Designing a nanobody against a Staphylococcaceae cupin domain-containing protein

Target sequence: MIYNEKNSLKIDNHFGGKGTIEIFKHVSKGDLDTIDMVANVVLPKGSSIGYHLHDKDAEIYNIVRGKGLFTDENKKEHIVGPNDCCVIKKGQSHGIENVGDEDLEFIAILF

Starting nanobody, numbered sequentially along the chain: EVQLVESGGGLVQAGGSLRLSCVASGITISDDILAWYRQPPGNERDWVATIFKDTPTYADSVKGRFTVSRDNAKNTLYLQMNSLEPEDTATYYCWDFDNNIWGQGTLVTVSS

Predicted complex (target, then binder):
Amino acid sequence: MIYNEKNSLKIDNHFGGKGTIEIFKHVSKGDLDTIDMVANVVLPKGSSIGYHLHDKDAEIYNIVRGKGLFTDENKKEHIVGPNDCCVIKKGQSHGIENVGDEDLEFIAILF
Amino acid sequence: EVQLVESGGGLVQAGGSLRLSCVASGITISDDILAWYRQPPGNERDWVATIFKDTPTYADSVKGRFTVSRDNAKNTLYLQMNSLEPEDTATYYCWDFDNNIWGQGTLVTVSS
């Protein structure tokens, strides 16, 4: 089965981040047994997802386009771009900011 | 029908406290990402707090004064508001990220 959600969820200040981001949820909670979400996430210039804890879950951001600043579980900052894979393990915190001039887009997988 | 219904708003003196409730029906919110937003009169909607399962994150303007929590047995999200200030006056909304559902709002008025 092919899933391609065309309608975005627009979120202001997600986890205390800057601006309004868009999430295209292709796979939602309940669709699969072991994965809670697969989505394309678009951060316009200057926007971010605030630093937050994944207490009981893990997440992957696979960067599709743009330039991001990924803040890892140790508060260390990493510049990320296409094909970089950001891994957030259970018990870890993270945040991400668009630091480029174009949209930052990544595939988010939450499990 | 799936709904979020906020309650607990009202008139309170500066320095006072209120507890807002957001009761969900037609869905279970125990694992959802939930948030509180507020809209001051004549202004844009502002983010207040988000709870990711049991882990809260707060706007700087409310940190230390507001506490978000969830009671899974009652299918209810709470916002405990302490040390209220006139700038906290707003209509408060709860939001469920997983289901993309907003409540109707509850008005909080803080008088000096």
């Amino acid at each position: 089965m092919i899933y391609n959600e065309k309608n975005s969820l627009k979120i202001d200040n997600h986890f205390g981040g800057k601006g309004t981001i868009e999430i295209f949820k292709h796979v939602s909670k309940g669709d699969l047994d072991t994965i809670d979400m697969v989505a394309n996430v678009v951060l316009p210039k200057g926007s971010s997802i605030g630093y937050h804890l994944h207490d009981k879950d893990a997440e992957i951001y696979n960067i599709v386009r743009g330039k991001g600043l990924f803040t890892d579980e140790n508060k260390k900052e990493h510049i990320v771009g296409p094909n970089d894979c950001c891994v957030i393990k259970k018990g870890q915190s993270h945040g991400i900011e668009n630091v480029g001039d174009e949209d930052l887009e990544f595939i988010a997988i939450l499990f | 029908e799936v709904q979020l219904v906020e309650s607990g708003g009202g008139l309170v003196q500066a320095g006072g406290s209120l507890r807002l409730s957001c009761v969900a029906s037609g869905i279970t919110i125990s694992d959802d990402i939930l948030a509180w937003y507020r809209q001051p009169p004549g202004n844009e909607r502002d983010w207040v707090a988000t709870i990711f399962k049991d882990t809260p994150t707060y706007a700087d303007s409310v940190k230390g004064r507001f506490t978000v929590s969830r009671d899974n047995a009652k299918n209810t999200l709470y916002l405990q508001m302490n040390s209220l200030e006139p700038e906290d006056t707003a209509t408060y909304y709860c939001w469920d990220f997983d289901n993309n559902i907003w409540g109707q709002g509850t008005l909080v008025t803080v008088s000096s």

All structures and binding outcomes here are computed, not measured.

1. Is D98W, in the binder's CDR3, bad news for binding? Prediction: no, binding rises. D98 formed a salt bridge with target K29. Tryptophan gives that up but keeps the backbone hydrogen bond to target K25 and lies against K25, K29, D36, M37 and L110. Covering this broad patch probably outweighs the lost charge pairing. This design becomes the current lead.

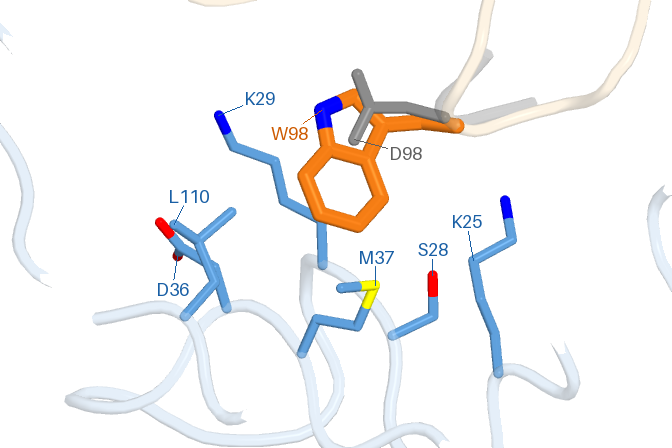
D98W near target K25, K29, D36, M37 and L110, with the old side chain gray, the new one orange and target residues blue. Dashes in these pictures mark polar contacts in a single prediction; the text goes by what most predictions agree on, which may be fewer bonds.

2. Is D31L, in CDR1, better, worse or the same as the current lead? Prediction: about the same. Leucine loses the backbone hydrogen bond to target K29, but binder I29 and D32 pick up contacts with that lysine, perhaps compensating. The lead stays.

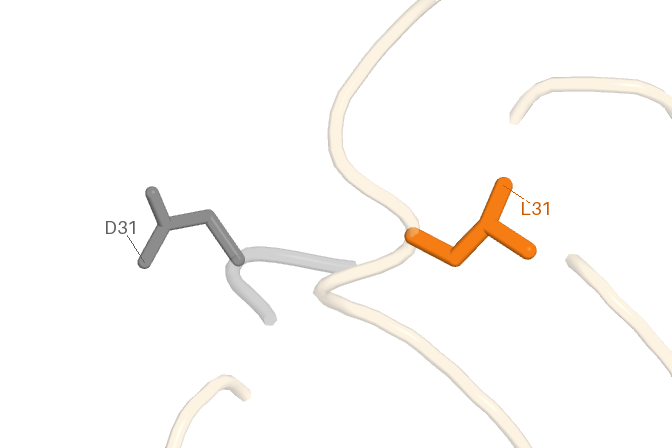
D31L, with the old binder laid onto the new pose and no target residue close enough to draw.

3. Does F97W+W98E+N100D, all in CDR3, bind more strongly or more weakly? Prediction: more weakly. Glutamate 98 trades tryptophan's broad contact for a salt bridge to target K25, position 97 loses target H14, and position 100 still touches target L9. Lost packing is a plausible cause, though the substitutions cannot be separated.

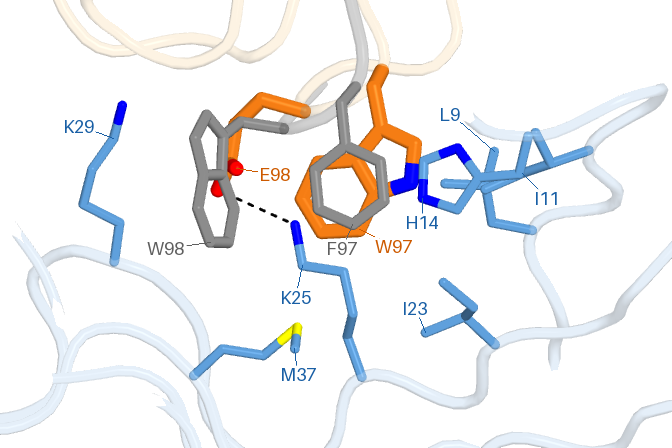
F97W and W98E near target I11, H14, K25, K29 and M37.

4. Which better describes I33W+T50S+W98Q, spanning all three CDRs: a stronger binder or a weaker one? Prediction: a much weaker one. W33 reaches target H14, F15 and L110, but S50 only grazes F15, and Q98 lets go of D36, M37 and L110. Binder F52 also loses target F15, H52 and H54, so the damage may have several sources.

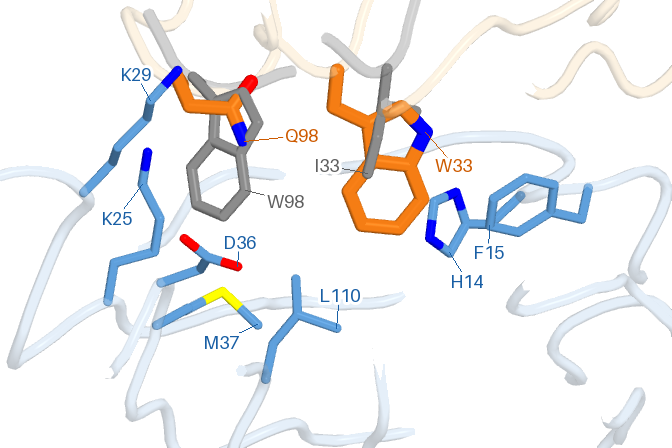
W98Q and I33W near target H14, F15, K29, M37 and L110.

5. Does I33E, in CDR1, spell trouble for binding? Prediction: yes, binding suffers. Isoleucine only brushed target F15; glutamate rests against it and hydrogen-bonds to target H14, while binder F97 loses H14. Placing a charge beside an aromatic ring may cost more than the bond returns.

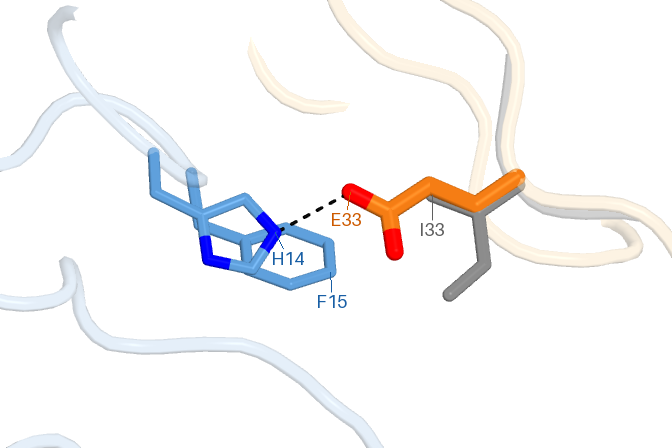
I33E near target H14 and F15.

6. How does D31N+F52T+T55G, in CDR1 and CDR2, compare with the current lead? Prediction: it is worse. N31 preserves the backbone bond to target K29. However, T52 keeps only target F15, dropping H52, H54 and D57, and G55 loses target L53. The smaller CDR2 side chains probably leave this surface poorly covered.

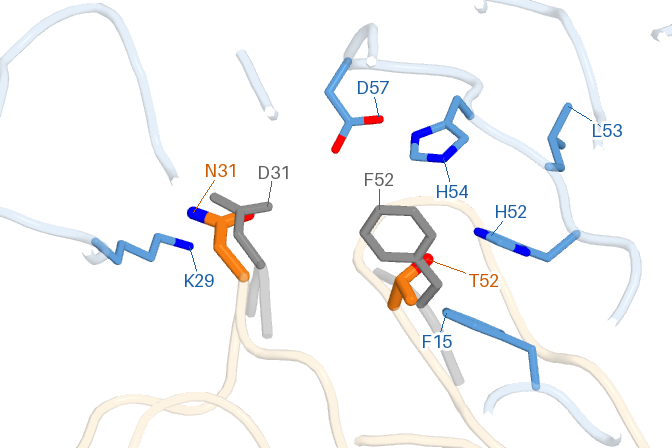
F52T and D31N near target F15, K29, H52, H54 and D57.

7. Is N100M, in CDR3, a stronger or weaker binder? Prediction: far weaker. Methionine adds target I11 to asparagine's contact with L9, but binder W95 loses L9 and binder F97 loses its hold on target K25. The longer side chain seems to disturb its neighbours.

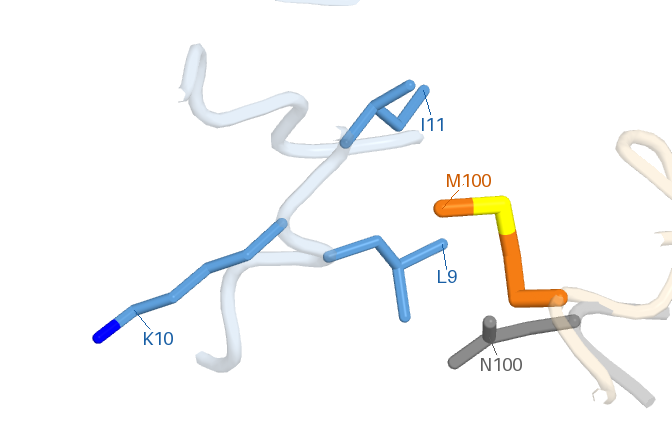
N100M near target L9, K10 and I11.

8. Would you call F52K+K53Q+T55N, all in CDR2, stronger or weaker? Prediction: stronger. K52 still touches target F15 and H54 and takes over the salt bridge to target D57 from binder position 53. Q53 hydrogen-bonds to the backbone of target D55 and K56, while N55 retains target L53. The combination appears to suit this polar loop and becomes the current lead.

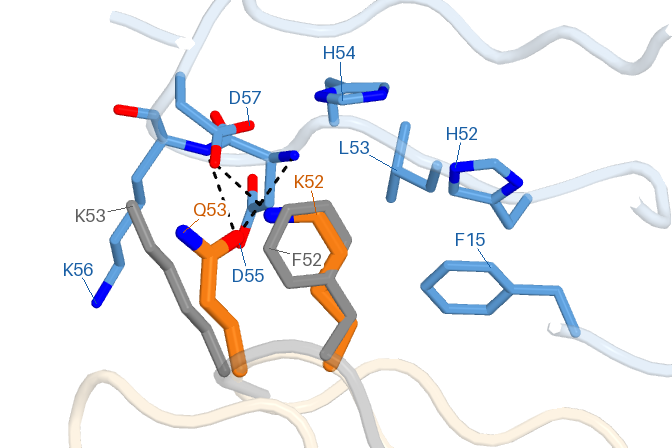
F52K and K53Q near target F15, H54, D55, K56 and D57.

9. Is F97Y, in CDR3, bad for binding? Prediction: yes, binding falls. Phenylalanine sits among target L9, I11, H14, I23, K25 and M37. Tyrosine loses M37, and binder W98 loses its backbone bond to K25. The added hydroxyl probably fits poorly in this largely nonpolar pocket.

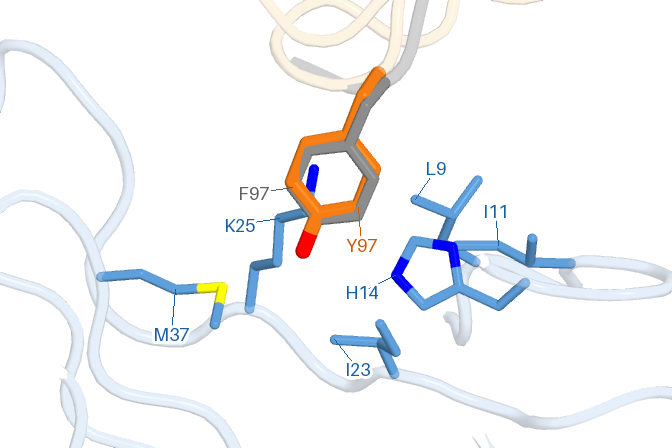
F97Y near target L9, I11, H14, I23, K25 and M37.

10. Is N55R, in CDR2, better, worse or no different? Prediction: worse. Arginine keeps target L53 and adds a salt bridge to target D55. These contacts do not explain the decline, though immobilizing a long, flexible side chain can be costly.

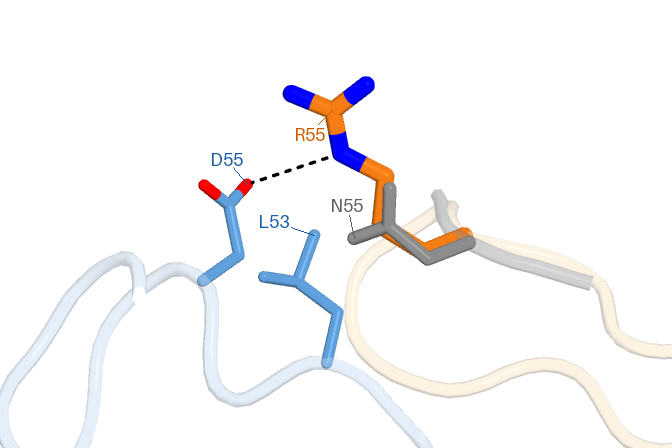
N55R near target L53 and D55.

11. Does T57Y, in CDR2, strengthen or weaken binding? Prediction: it strengthens it. Threonine hardly reached target F15 and Y51. Tyrosine settles against target F15 and H52 and hydrogen-bonds to the L53 backbone, while binder N55 gains a bond to target D55. The larger ring likely fills unused space. This is now the current lead.

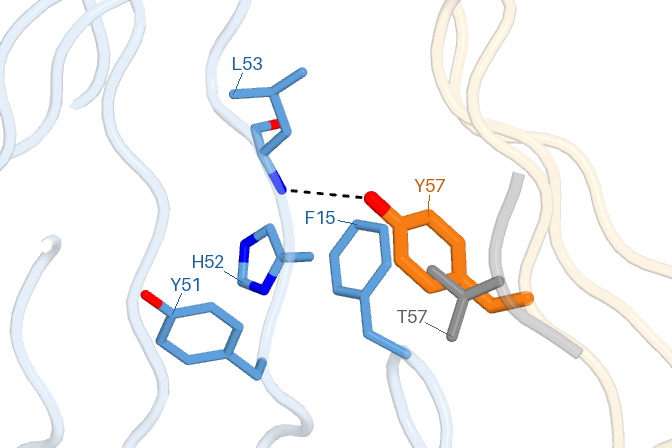
T57Y near target F15, Y51, H52 and L53.

12. Which describes K52F, restoring the original CDR2 residue: stronger or weaker? Prediction: neither; it binds about equally. Phenylalanine keeps target F15 and exchanges the D57 salt bridge and L53 backbone bond for contact with H52 and H54. Aromatic packing apparently matches the polar interactions it replaces. The lead keeps K52.

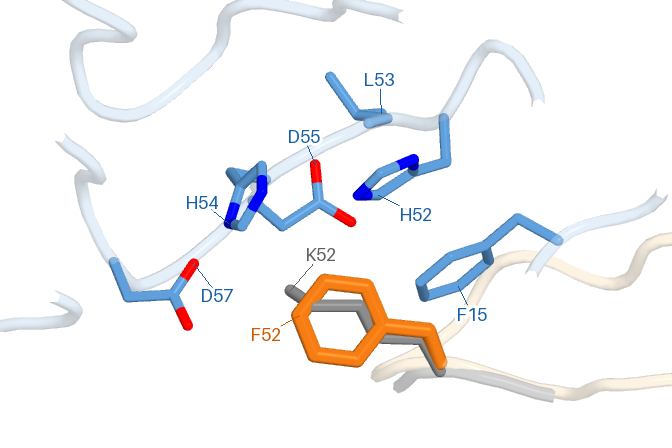
K52F near target F15, H52, L53, H54 and D57.

13. Does N55L, in CDR2, hurt binding? Prediction: yes. Leucine still meets target L53 but cannot make asparagine's hydrogen bond to target D55, and binder F97 loses packing against target K25. Together with N55R, this suggests that a compact polar residue suits position 55.

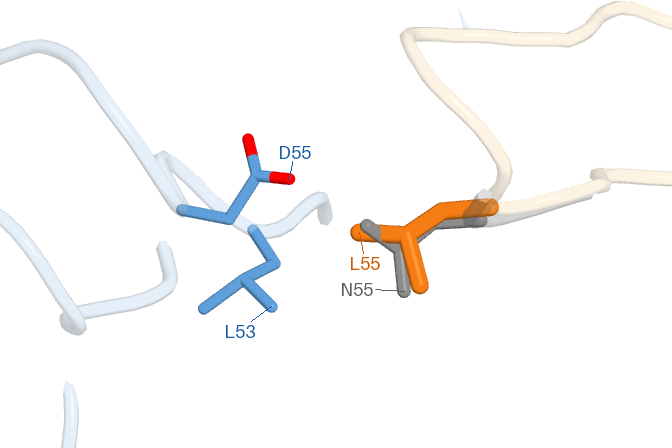
N55L near target L53 and D55.

14. Is K52G+Y57F+F97R, in CDR2 and CDR3, better, worse or the same? Prediction: far worse. The complex cannot be modelled with confidence, so the new contacts are unknown. Removing the lysine and the tyrosine hydroxyl while putting a charge at the nonpolar pocket could all contribute.

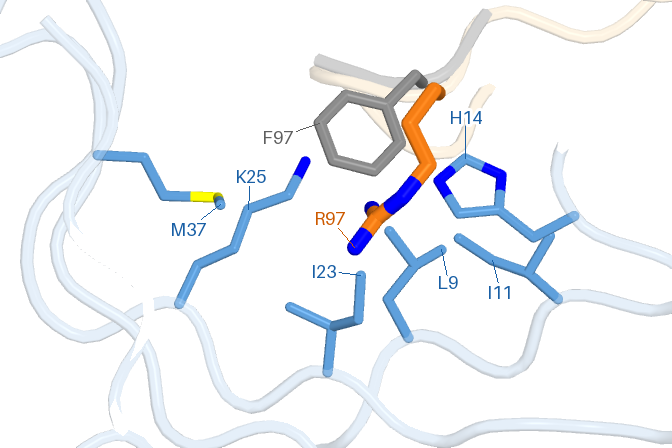
F97R near target L9, I11, I23 and M37, with the variant laid onto the earlier design's pose.

15. Is I33N, in CDR1, stronger or weaker than the current lead? Prediction: weaker. In this lead isoleucine rests against target F15, which asparagine only skims. As with I33E, a polar side chain seems a poor neighbour for that ring.

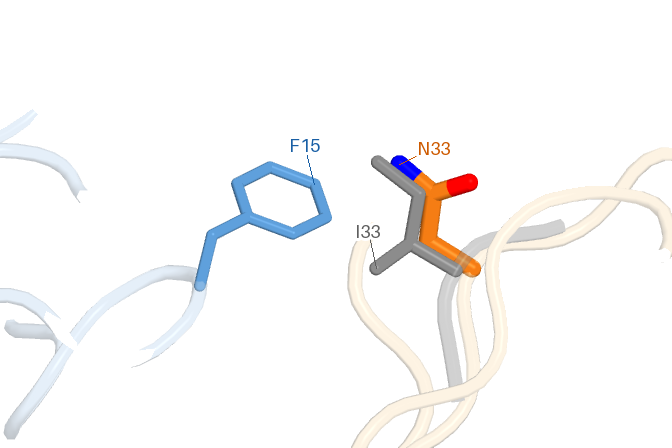
I33N near target F15.

16. Does W98L, in CDR3, make a stronger binder or a weaker one? Prediction: a much weaker one. Leucine retains target K29 and the backbone bond to K25 but loses D36, M37 and L110. Binder D31 also loses its bond to K29. Hydrophobicity alone seems insufficient without tryptophan's reach.

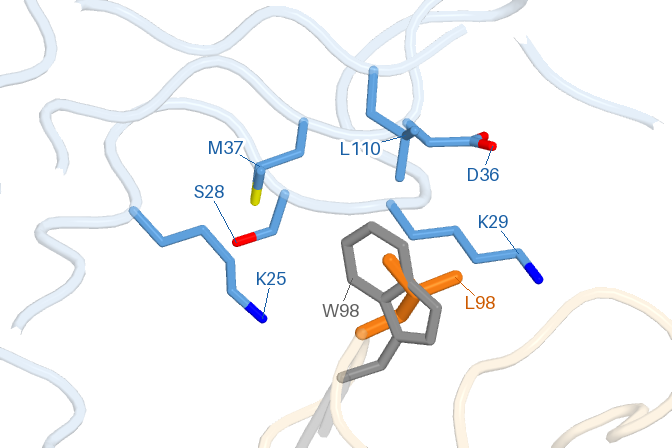
W98L near target K25, K29, D36, M37 and L110.

17. Is D54S+W95L+N100T, in CDR2 and CDR3, bad news? Prediction: yes, binding drops sharply. Binder position 54 has no lasting contact either way, and T100 keeps target L9 while adding a hydrogen bond to K25. W95 covered target L9 and I11, whereas leucine scarcely reaches L9. That loss is a likely contributor, though it is not tested alone.

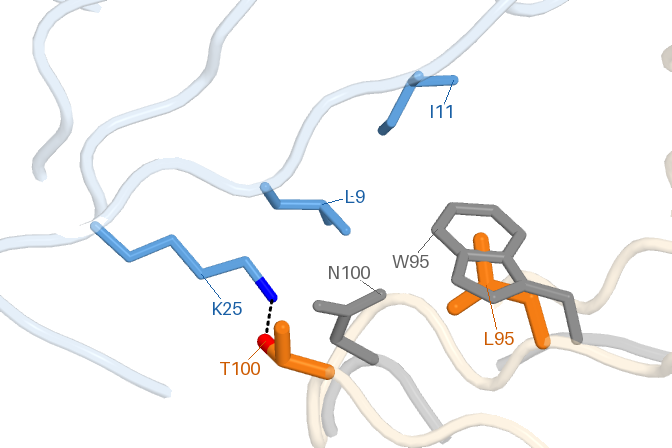
N100T and W95L near target L9, I11 and K25.

18. Is Y57F, in CDR2, better, worse or level with the current lead? Prediction: worse. The ring still meets target F15 and H52, but the hydrogen bond to the L53 backbone disappears, as does binder N55's bond to target D55. The hydroxyl probably helps hold this loop in place.

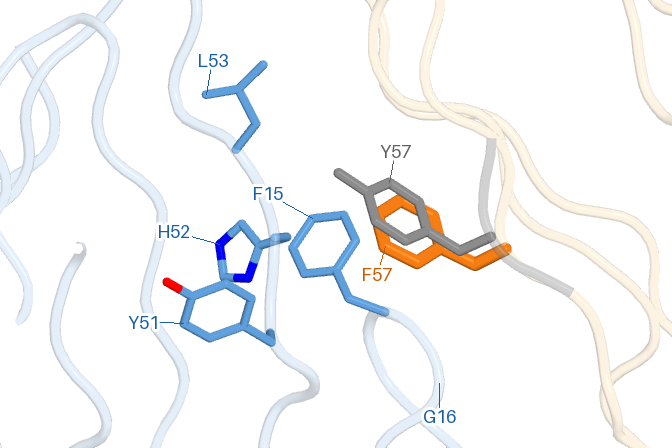
Y57F near target F15, H52 and L53.

19. Is K52L, in CDR2, a stronger or weaker binder? Prediction: weaker. Leucine touches only target F15, offering neither lysine's bonds to L53 and D57 nor phenylalanine's contact with H52 and H54. Position 52 seems to need one set or the other.

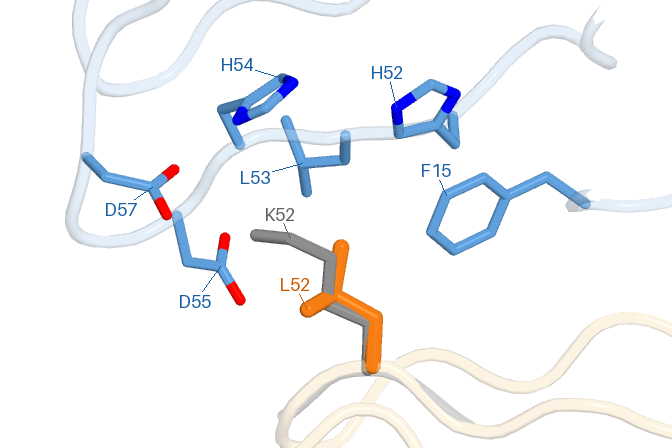
K52L near target F15, H52, L53, H54 and D57.

The best design overall is design 11, which carries F52K+K53Q+T55N+T57Y+D98W. It is predicted to bind far better than the starting nanobody, with a confidently modelled interface.

Final sequence: EVQLVESGGGLVQAGGSLRLSCVASGITISDDILAWYRQPPGNERDWVATIKQDNPYYADSVKGRFTVSRDNAKNTLYLQMNSLEPEDTATYYCWDFWNNIWGQGTLVTVSS

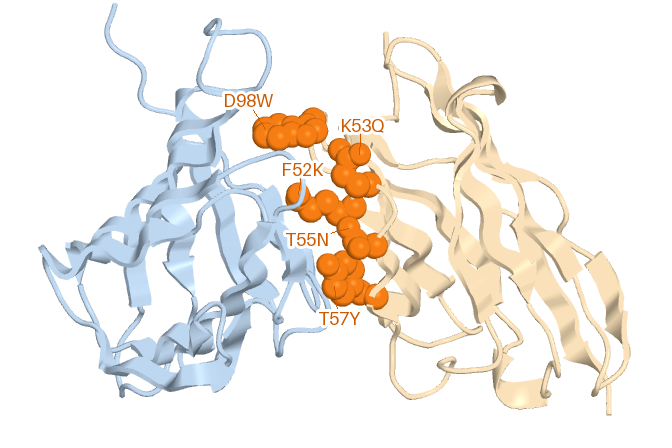
The final complex, with the target pale blue, the binder pale orange and side chains that differ from the start as orange spheres.

In CDR3, the predictions favor large aromatic side chains: W98 spanning target K29, D36, M37 and L110, F97 in the pocket around target I11, I23 and M37, and probably W95 over target L9 and I11. Around target F15, they favor nonpolar I33, alongside the binder's unchanged W47 and T50.

In CDR2, they favor packing combined with well-placed hydrogen bonds: Y57 reaching the target L53 backbone, and compact N55 beside target D55, with Q53 as part of the successful combination. Binder position 52 accepts either lysine, pairing with target D57, or phenylalanine, lying against target H52 and H54.

The predictions argue against shrinking W98, adding a hydroxyl at binder position 97 or removing it at 57, polar residues at 33, leucine at 52 or 55, arginine at 55 and methionine at 100. An extra salt bridge or hydrophobic contact does not by itself improve predicted binding, especially when neighbouring contacts are lost.